Side-chain changes in a minibinder against a Rap1a domain protein

Target, a Rap1a immunity protein domain-containing protein from Pseudomonadota (possibly one domain of it): MKQVIGAATGLLISCSLVIAQEPPPHPILTKEQFLSYSAGAIVAGMYCEKLELNGDFFAGYEYGTGISPSLDPYFRSEMKRLEKEAKGDLKSYCSLARLMFYKANKPKPLVAPLLIDKP

Starting minibinder, 70 residues: MKKLAIIPYPYDSAPEALKKAAKELGLDPDKLKFFDIGGNPSAVVHTDDDVVAILISEDGMVEAYETEAE

Structure prediction before any mutation:
Amino acid sequence: MKQVIGAATGLLISCSLVIAQEPPPHPILTKEQFLSYSAGAIVAGMYCEKLELNGDFFAGYEYGTGISPSLDPYFRSEMKRLEKEAKGDLKSYCSLARLMFYKANKPKPLVAPLLIDKP
Amino acid sequence: MKKLAIIPYPYDSAPEALKKAAKELGLDPDKLKFFDIGGNPSAVVHTDDDVVAILISEDGMVEAYETEAE
């Protein structure tokens, strides 16, 4: 089962238009997706000058799901991998992380509001 | 940020889809910088004062966004 799921099943892809009519923040995230997104946002908070981690969102998510990133070896692996990606082209990384996670993006961040403005 | 396009088409691989989308937007696919955050393959290319990000969404759609560079 190759890339059909990731790209090719065009009929199912059309469902994003239907989802766009629904309210925001509810993508069903797998544990691995959340851990990688968390790693990505944390790396951005460490290296991107204008962004910092949204601690309130993380506290709420950990409470609601019981998932704690710092205890998971996959999260640690993703931190190392994404840190390397960010250092390879920090300006591009920060722009992408802002699109994905910046809370004040309009209409909303593409993934979740994991980043906020650094004062 | 501005949503530029949604392009639903079948692909064998994420890099191929991202490069094709860049070409359709008039961008140089050889200048793409690839990232993978959350299992979502992405590519970024800088224009004059802006940046274009091309992503494959959870639904498998190729989406492109433009925003000011960091």
């Amino acid at each position: 089962m190759k890339q059909v799921i990731g790209a090719a099943t065009g009929l199912l892809i059309s469902c994003s238009l239907v989802i766009a009519q629904e309210p925001p923040p509810h993508p069903i995230l797998t544990k691995e997706q959340f851990l990688s997104y968390s790693a990505g946002a944390i790396v951005a908070g460490m290296y991107c000058e204008k962004l910092e981690l949204n601690g309130d969102f993380f506290a709420g998510y950990e409470y609601g799901t019981g998932i704690s990133p710092s205890l998971d070896p996959y999260f640690r692996s993703e931190m190392k991998r994404l840190e390397k990606e960010a250092k390879g082209d920090l300006k591009s990384y920060c722009s992408l992380a802002r699109l994905m996670f910046y809370k004040a993006n309009k209409p909303k961040p593409l993934v979740a509001p994991l980043l906020i403005d650094k004062p | 940020m501005k949503k530029l396009a949604i392009i639903p088409y079948p692909y064998d691989s994420a890099p191929e889809a991202l490069k094709k989308a860049a070409k359709e937007l008039g961008l140089d696919p050889d200048k793409l910088k690839f990232f993978d955050i959350g299992g979502n393959p992405s590519a970024v290319v800088h224009t004059d004062d802006d940046v274009v990000a091309i992503l494959i969404s959870e639904d498998g759609m190729v989406e492109a966004y433009e925003t000011e560079a960091e």

The site was largely helical, with a hydrophobic patch formed by target Y37, Y93, L96, L99, M100 and F101 and a charged rim that included E85, D89, K91 and R98. The binder laid its strands across it. Strand 2 set F35 and I37 against the patch, while the backbone of binder D36 and G38 made hydrogen bonds alongside. All structures and outcomes here were computed, and none was confirmed by experiment.

1. Predicted affinity for the K33L, G60L, T67V variant stayed about the same as for the starting design, which remained the current lead. On strand 2, leucine 33 rested against target D89, which the lysine had only grazed. Valine 67 on strand 5, shaped much like threonine, kept the contact with target L99, and loop position 60 made no lasting contact either way.

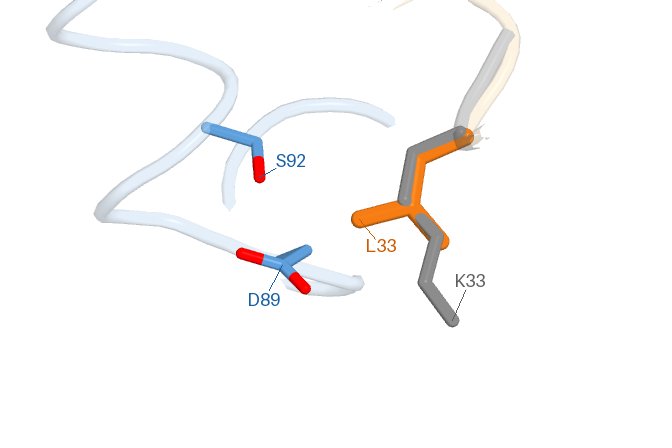
K33L beside target D89 and S92, with the old side chain gray, the new one orange and target residues blue. Here and below, any dashes link polar atoms that lie close in one sampled model; the description keeps to bonds found in a majority of the models.

2. Against the target, the Y11E, D12E, H46E variant was predicted to perform on par with the current lead. Binder loop positions 11 and 12 stayed out of the interface. On strand 3, glutamate 46 traded a hydrogen bond to target S92 for a salt bridge with target K91, but sat near the like charge of target D89, so gains and costs may have cancelled. The binder also shifted, and its N40 lost a hydrogen bond to target Y37.

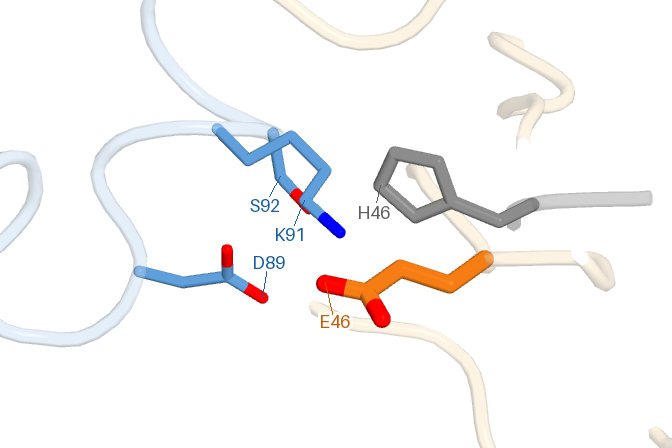
H46E with target D89, K91 and S92.

3. I'd call V51G with L55K a loser for predicted binding. Both sat on strand 4, where glycine gave up the valine's packing against target S95, and lysine leaned on target L99 as the binder shifted. Glycine tends to destabilize strands and a charge suits hydrophobic surroundings poorly, so either could have been responsible.

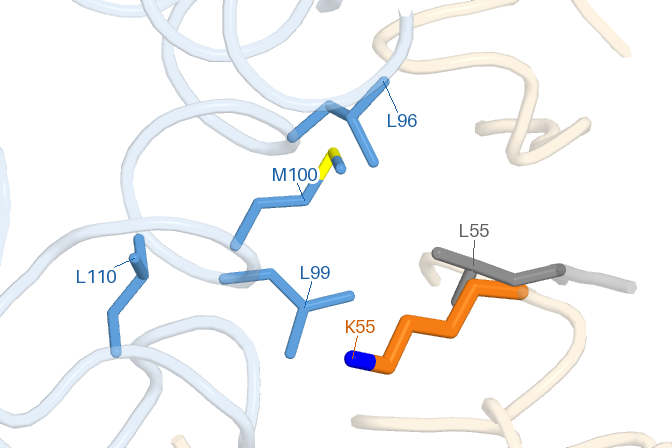
L55K with target L96, L99, M100 and L110.

4. Predicted affinity for the F35R, V51F variant fell sharply. Binder F35 had lain against target E85, S92, Y93 and L96. Arginine formed salt bridges with target E85 and D89 but let go of Y93, and I suspect these exposed ion pairs could not replace the ring's packing. The bulkier residue 51 reached target S92, which binder V44 and H46 lost, so crowding may also have contributed.

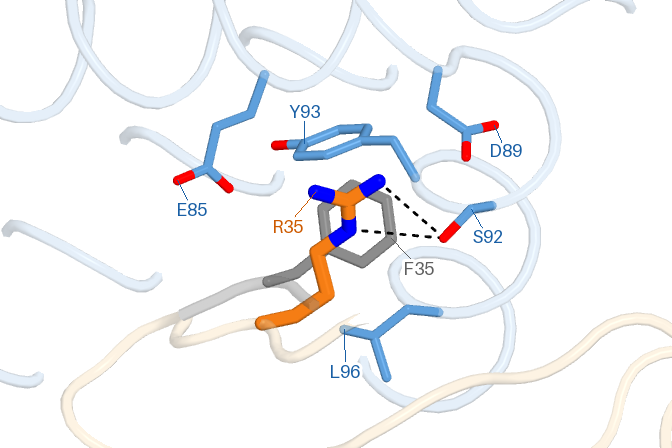
F35R among target E85, D89, S92, Y93 and L96.

5. The I37V, G38S, E70R variant performed far worse than the current lead in the prediction. It could not be placed reliably on the target, so only the old contacts offered clues. Valine shortened a side chain seated in the hydrophobic patch, and serine replaced a flexible loop glycine bonded to target S36. At the binder's C-terminus, arginine reversed a charge that had paired with target R98.

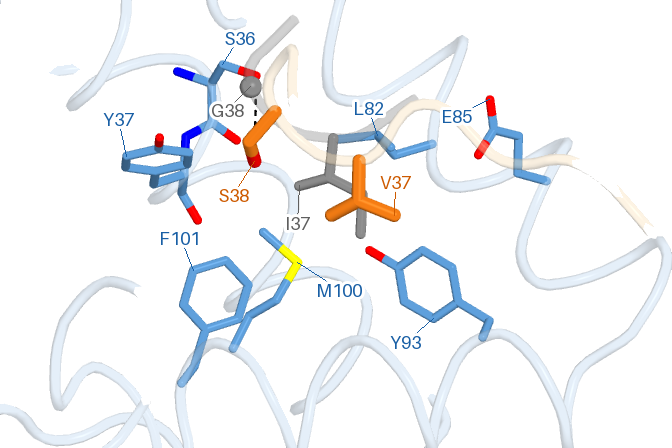
I37V and G38S with target S36, Y37, Y93, M100 and F101.

6. I'd count L55G with E70F as a loss for modelled binding. Phenylalanine 70 lay against target K91 and C94, but lacked the glutamate's salt bridge to target R98 and backbone hydrogen bond to S95, and the binder moved. Position 55 only brushed the target before and after, so any cost of glycine may have come from loosening strand 4.

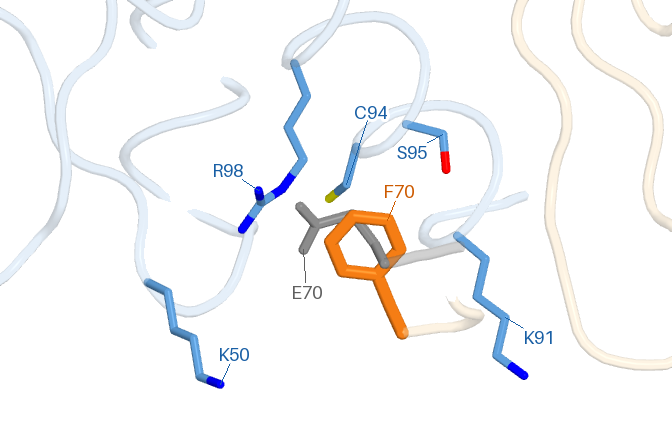
E70F near target K91, C94, S95 and R98.

7. Predicted affinity for the K33R, H46D, E70Q variant went up, and it became the current lead. Arginine 33 formed a salt bridge with target D89, and aspartate 46 paired with target K91. Glutamine 70 gave up the ion pair with target R98 but still lay against it and kept the backbone bond to target S95. The binder shifted, losing the bond from its N40 to target Y37. Better charge matching at the rim seemed a plausible cause, though no substitution was tested alone.

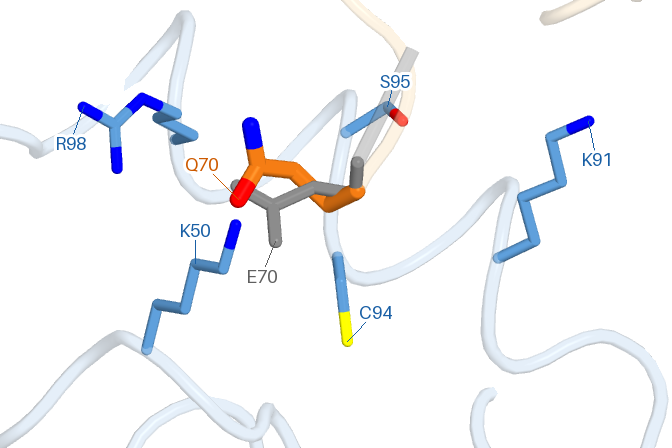
E70Q near target K91, C94, S95 and R98.

8. Against the target, the F35I, G38L, D46G variant was predicted to do far worse than the new lead. No dependable binding mode emerged. The substitutions removed the ring that met target Y93 and L96, put bulk in the loop beside target S36, and deleted the partner of target K91. Any of these could have hurt.

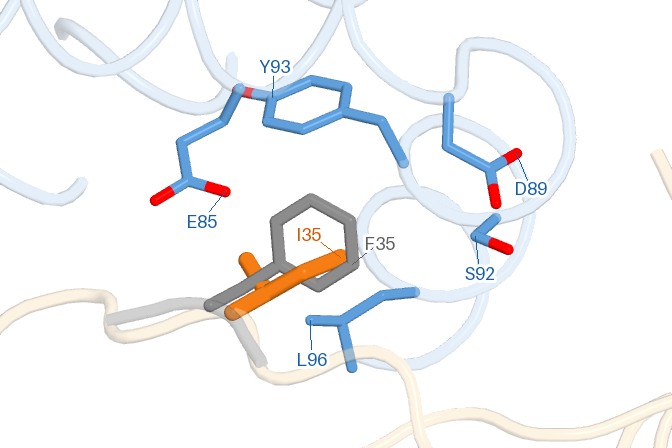
F35I among target E85, D89, S92, Y93 and L96.

9. I'd call A53L with Q70K a heavy loser for predicted binding. Leucine 53 on strand 4 pressed against target S95, L96 and L99, where alanine had hardly reached, yet binder V44, D46 and V51 lost packing, as though the larger residue propped the surfaces apart. Lysine 70 disengaged from the target, perhaps repelled by its R98.

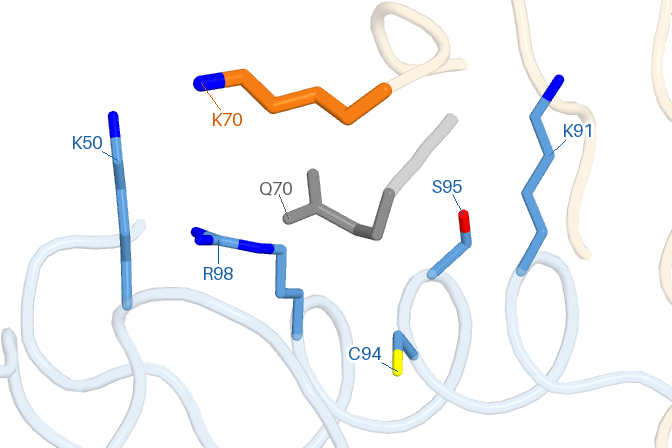
Q70K with target K50, K91, C94, S95 and R98.

10. Predicted affinity for the I37L, D46E variant went down. Leucine kept the isoleucine's hydrophobic partners and added target L82 and L96, while glutamate preserved the salt bridge to target K91. The contacts did not explain the decline, although isoleucine's branching generally suits a strand better.

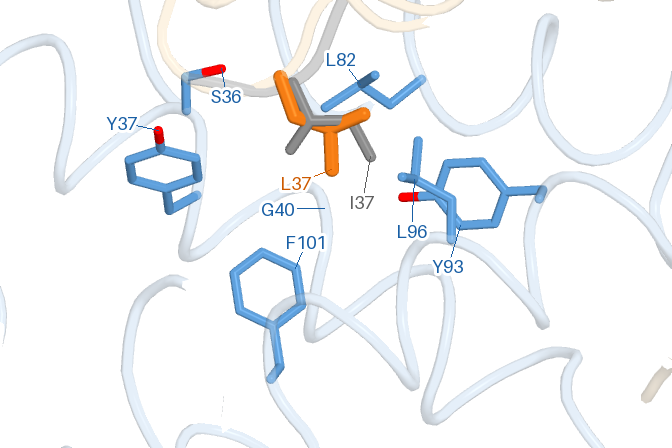
I37L among target Y37, L82, Y93, L96 and F101.

11. The F35I, V51L, Y65R variant performed far worse than the current lead when modelled against the target. Isoleucine 35 no longer reached target E85, while leucine 51 extended to target K91 and binder D46 lost its packing there. On strand 5, arginine 65 still met target L99 and L110 but brought a charge to those leucines. Losing the aromatic rings may have mattered, as may the broken backbone bond from binder Q70 to target S95.

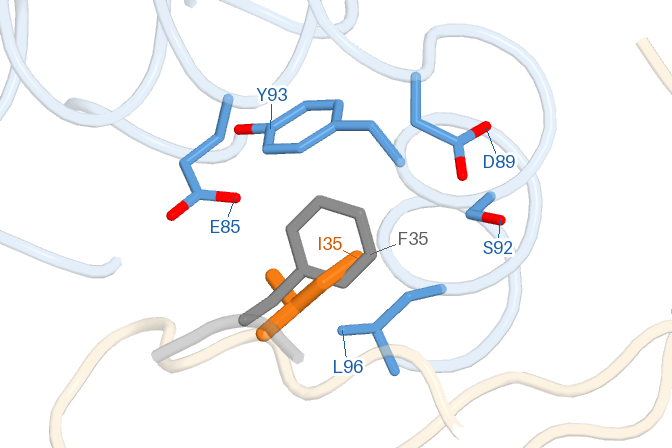
F35I with target E85, S92, Y93 and L96.

12. I'd rate I37F, D46A and L55Y together a large loss for computed binding. Phenylalanine 37 gained target G40, L82 and L96 but lost F101, suggesting that the ring sat differently in the patch. Alanine 46 gave up the salt bridge to target K91, and tyrosine 55 met target L110 just as leucine had. The blame could not be divided among them.

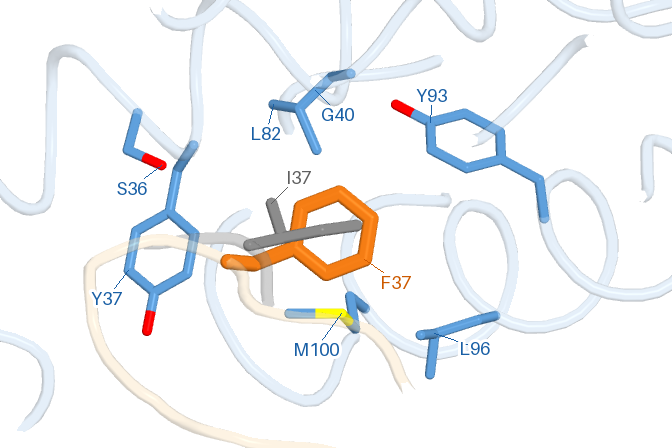
I37F among target Y37, G40, L82, Y93, L96 and M100.

13. Predicted affinity for the L55K, T67I, A69E variant dropped. Glutamate 69 in the binder's tail gained a salt bridge with target K91, and isoleucine 67 settled against target S95. However, binder positions 55 and 65 both lost their hold on target L110. Lysine 55 had also featured in variant 3, hinting that charge was unwelcome there.

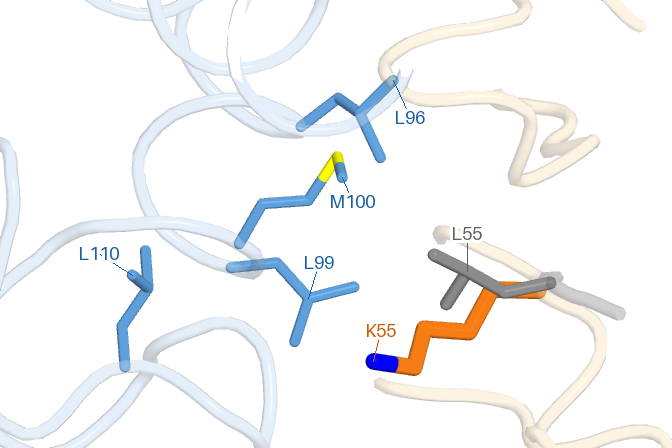
L55K beside target L96, L99, M100 and L110.

14. Against the target, the F35L, Y65D, A69K variant was predicted to fare far worse than the current lead. Leucine 35 lost target S92, aspartate 65 lost target L110, and lysine 69 scarcely met the like-charged target K91. The binder shifted as well, and the smaller replacements for its aromatic rings probably covered the hydrophobic surface less well.

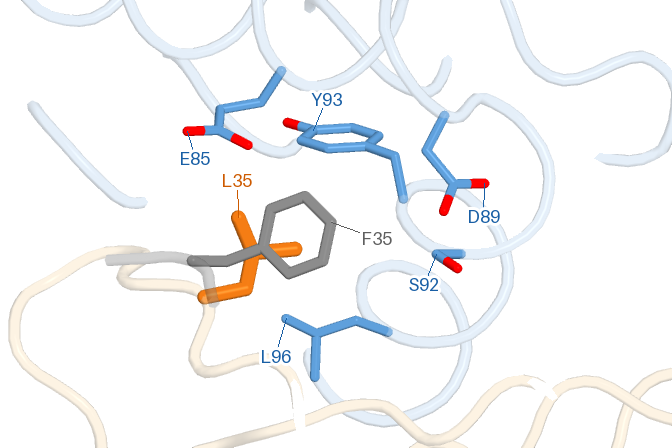
F35L among target E85, D89, S92, Y93 and L96.

15. I'd call S42A with E58Q a winner for predicted binding, and this variant became the current lead. On strand 3, alanine kept the serine's contact with target L96 without a hydroxyl, which should suit a leucine neighbour. Position 58 on strand 4 had no persistent contact just before or after the change, but could not be ruled out. Binder D36 and N40 regained hydrogen bonds to target E85 and Y37, respectively, and binder I37 again reached target L96, while binder D46 parted from target K91.

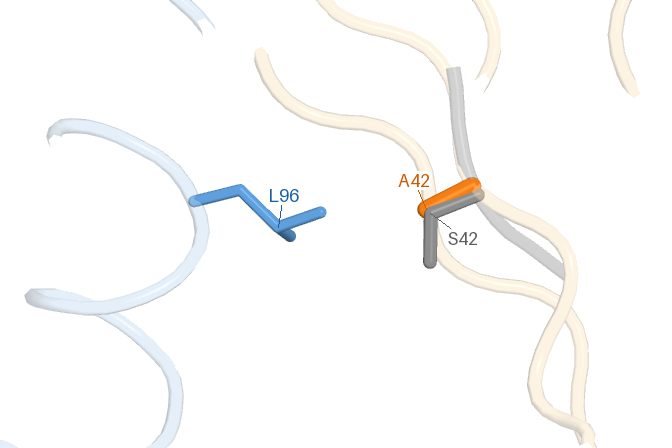
S42A beside target L96.

16. Predicted affinity for the M1Y, Y65I, Q70S variant fell steeply. The N-terminal tyrosine spread over the target loop from N105 to L110 and hydrogen-bonded to the backbone of its K108, and isoleucine 65 retained target L99 and L110. Serine 70, however, lost the glutamine's contacts with target C94, S95 and R98, and binder D36, I37 and I54 also lost contacts. Those losses apparently outweighed the new reach.

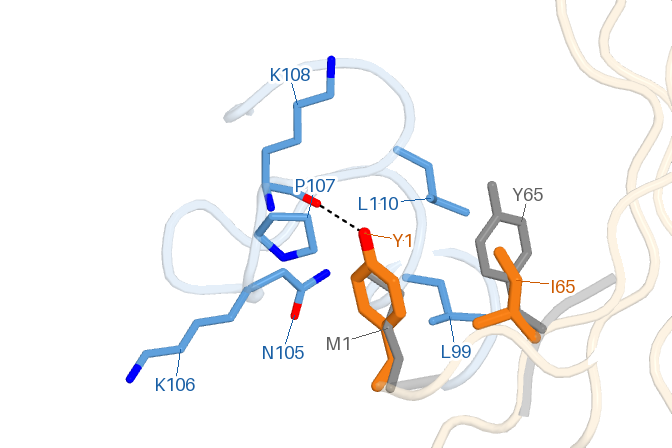
M1Y and Y65I with target L99, N105, K106, P107, K108 and L110.

The best design overall was variant 15, carrying K33R, S42A, H46D, E58Q and E70Q. It was predicted to bind far better than the start, with a confidently modelled interface.

Final sequence: MKKLAIIPYPYDSAPEALKKAAKELGLDPDKLRFFDIGGNPAAVVDTDDDVVAILISQDGMVEAYETEAQ

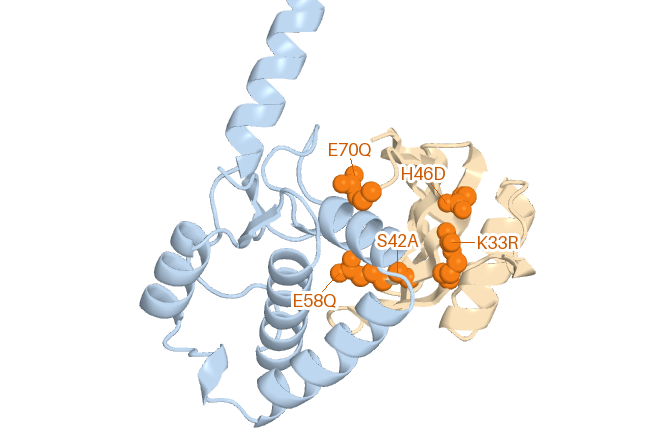
The final complex, with the target pale blue, the binder pale orange and side chains that differ from the start as orange spheres.

Since substitutions always came in groups, preferences at single positions remained inferences. The predictions favored a hydrophobic centre, with binder F35 against target Y93 and L96 and binder I37 among target Y37, M100 and F101. Every variant that replaced either did worse, even with similar chemistry. Around them, the favored binder kept backbone hydrogen bonds from D36 and G38, a hydrogen bond from N40, small residues at 42 and 53, and I54, I56 and aromatic Y65 over the target's leucines.

At the rim, the predictions favored arginine at binder position 33 opposite target D89, and glutamine at 70 along target C94, S95 and R98. The salt bridge from binder D46 appeared dispensable. The binder changes to avoid were glycine in the strands, lysine at 55, a positive charge at 70, added bulk at 38, 51 or 53, and loss of the rings at 35 and 65.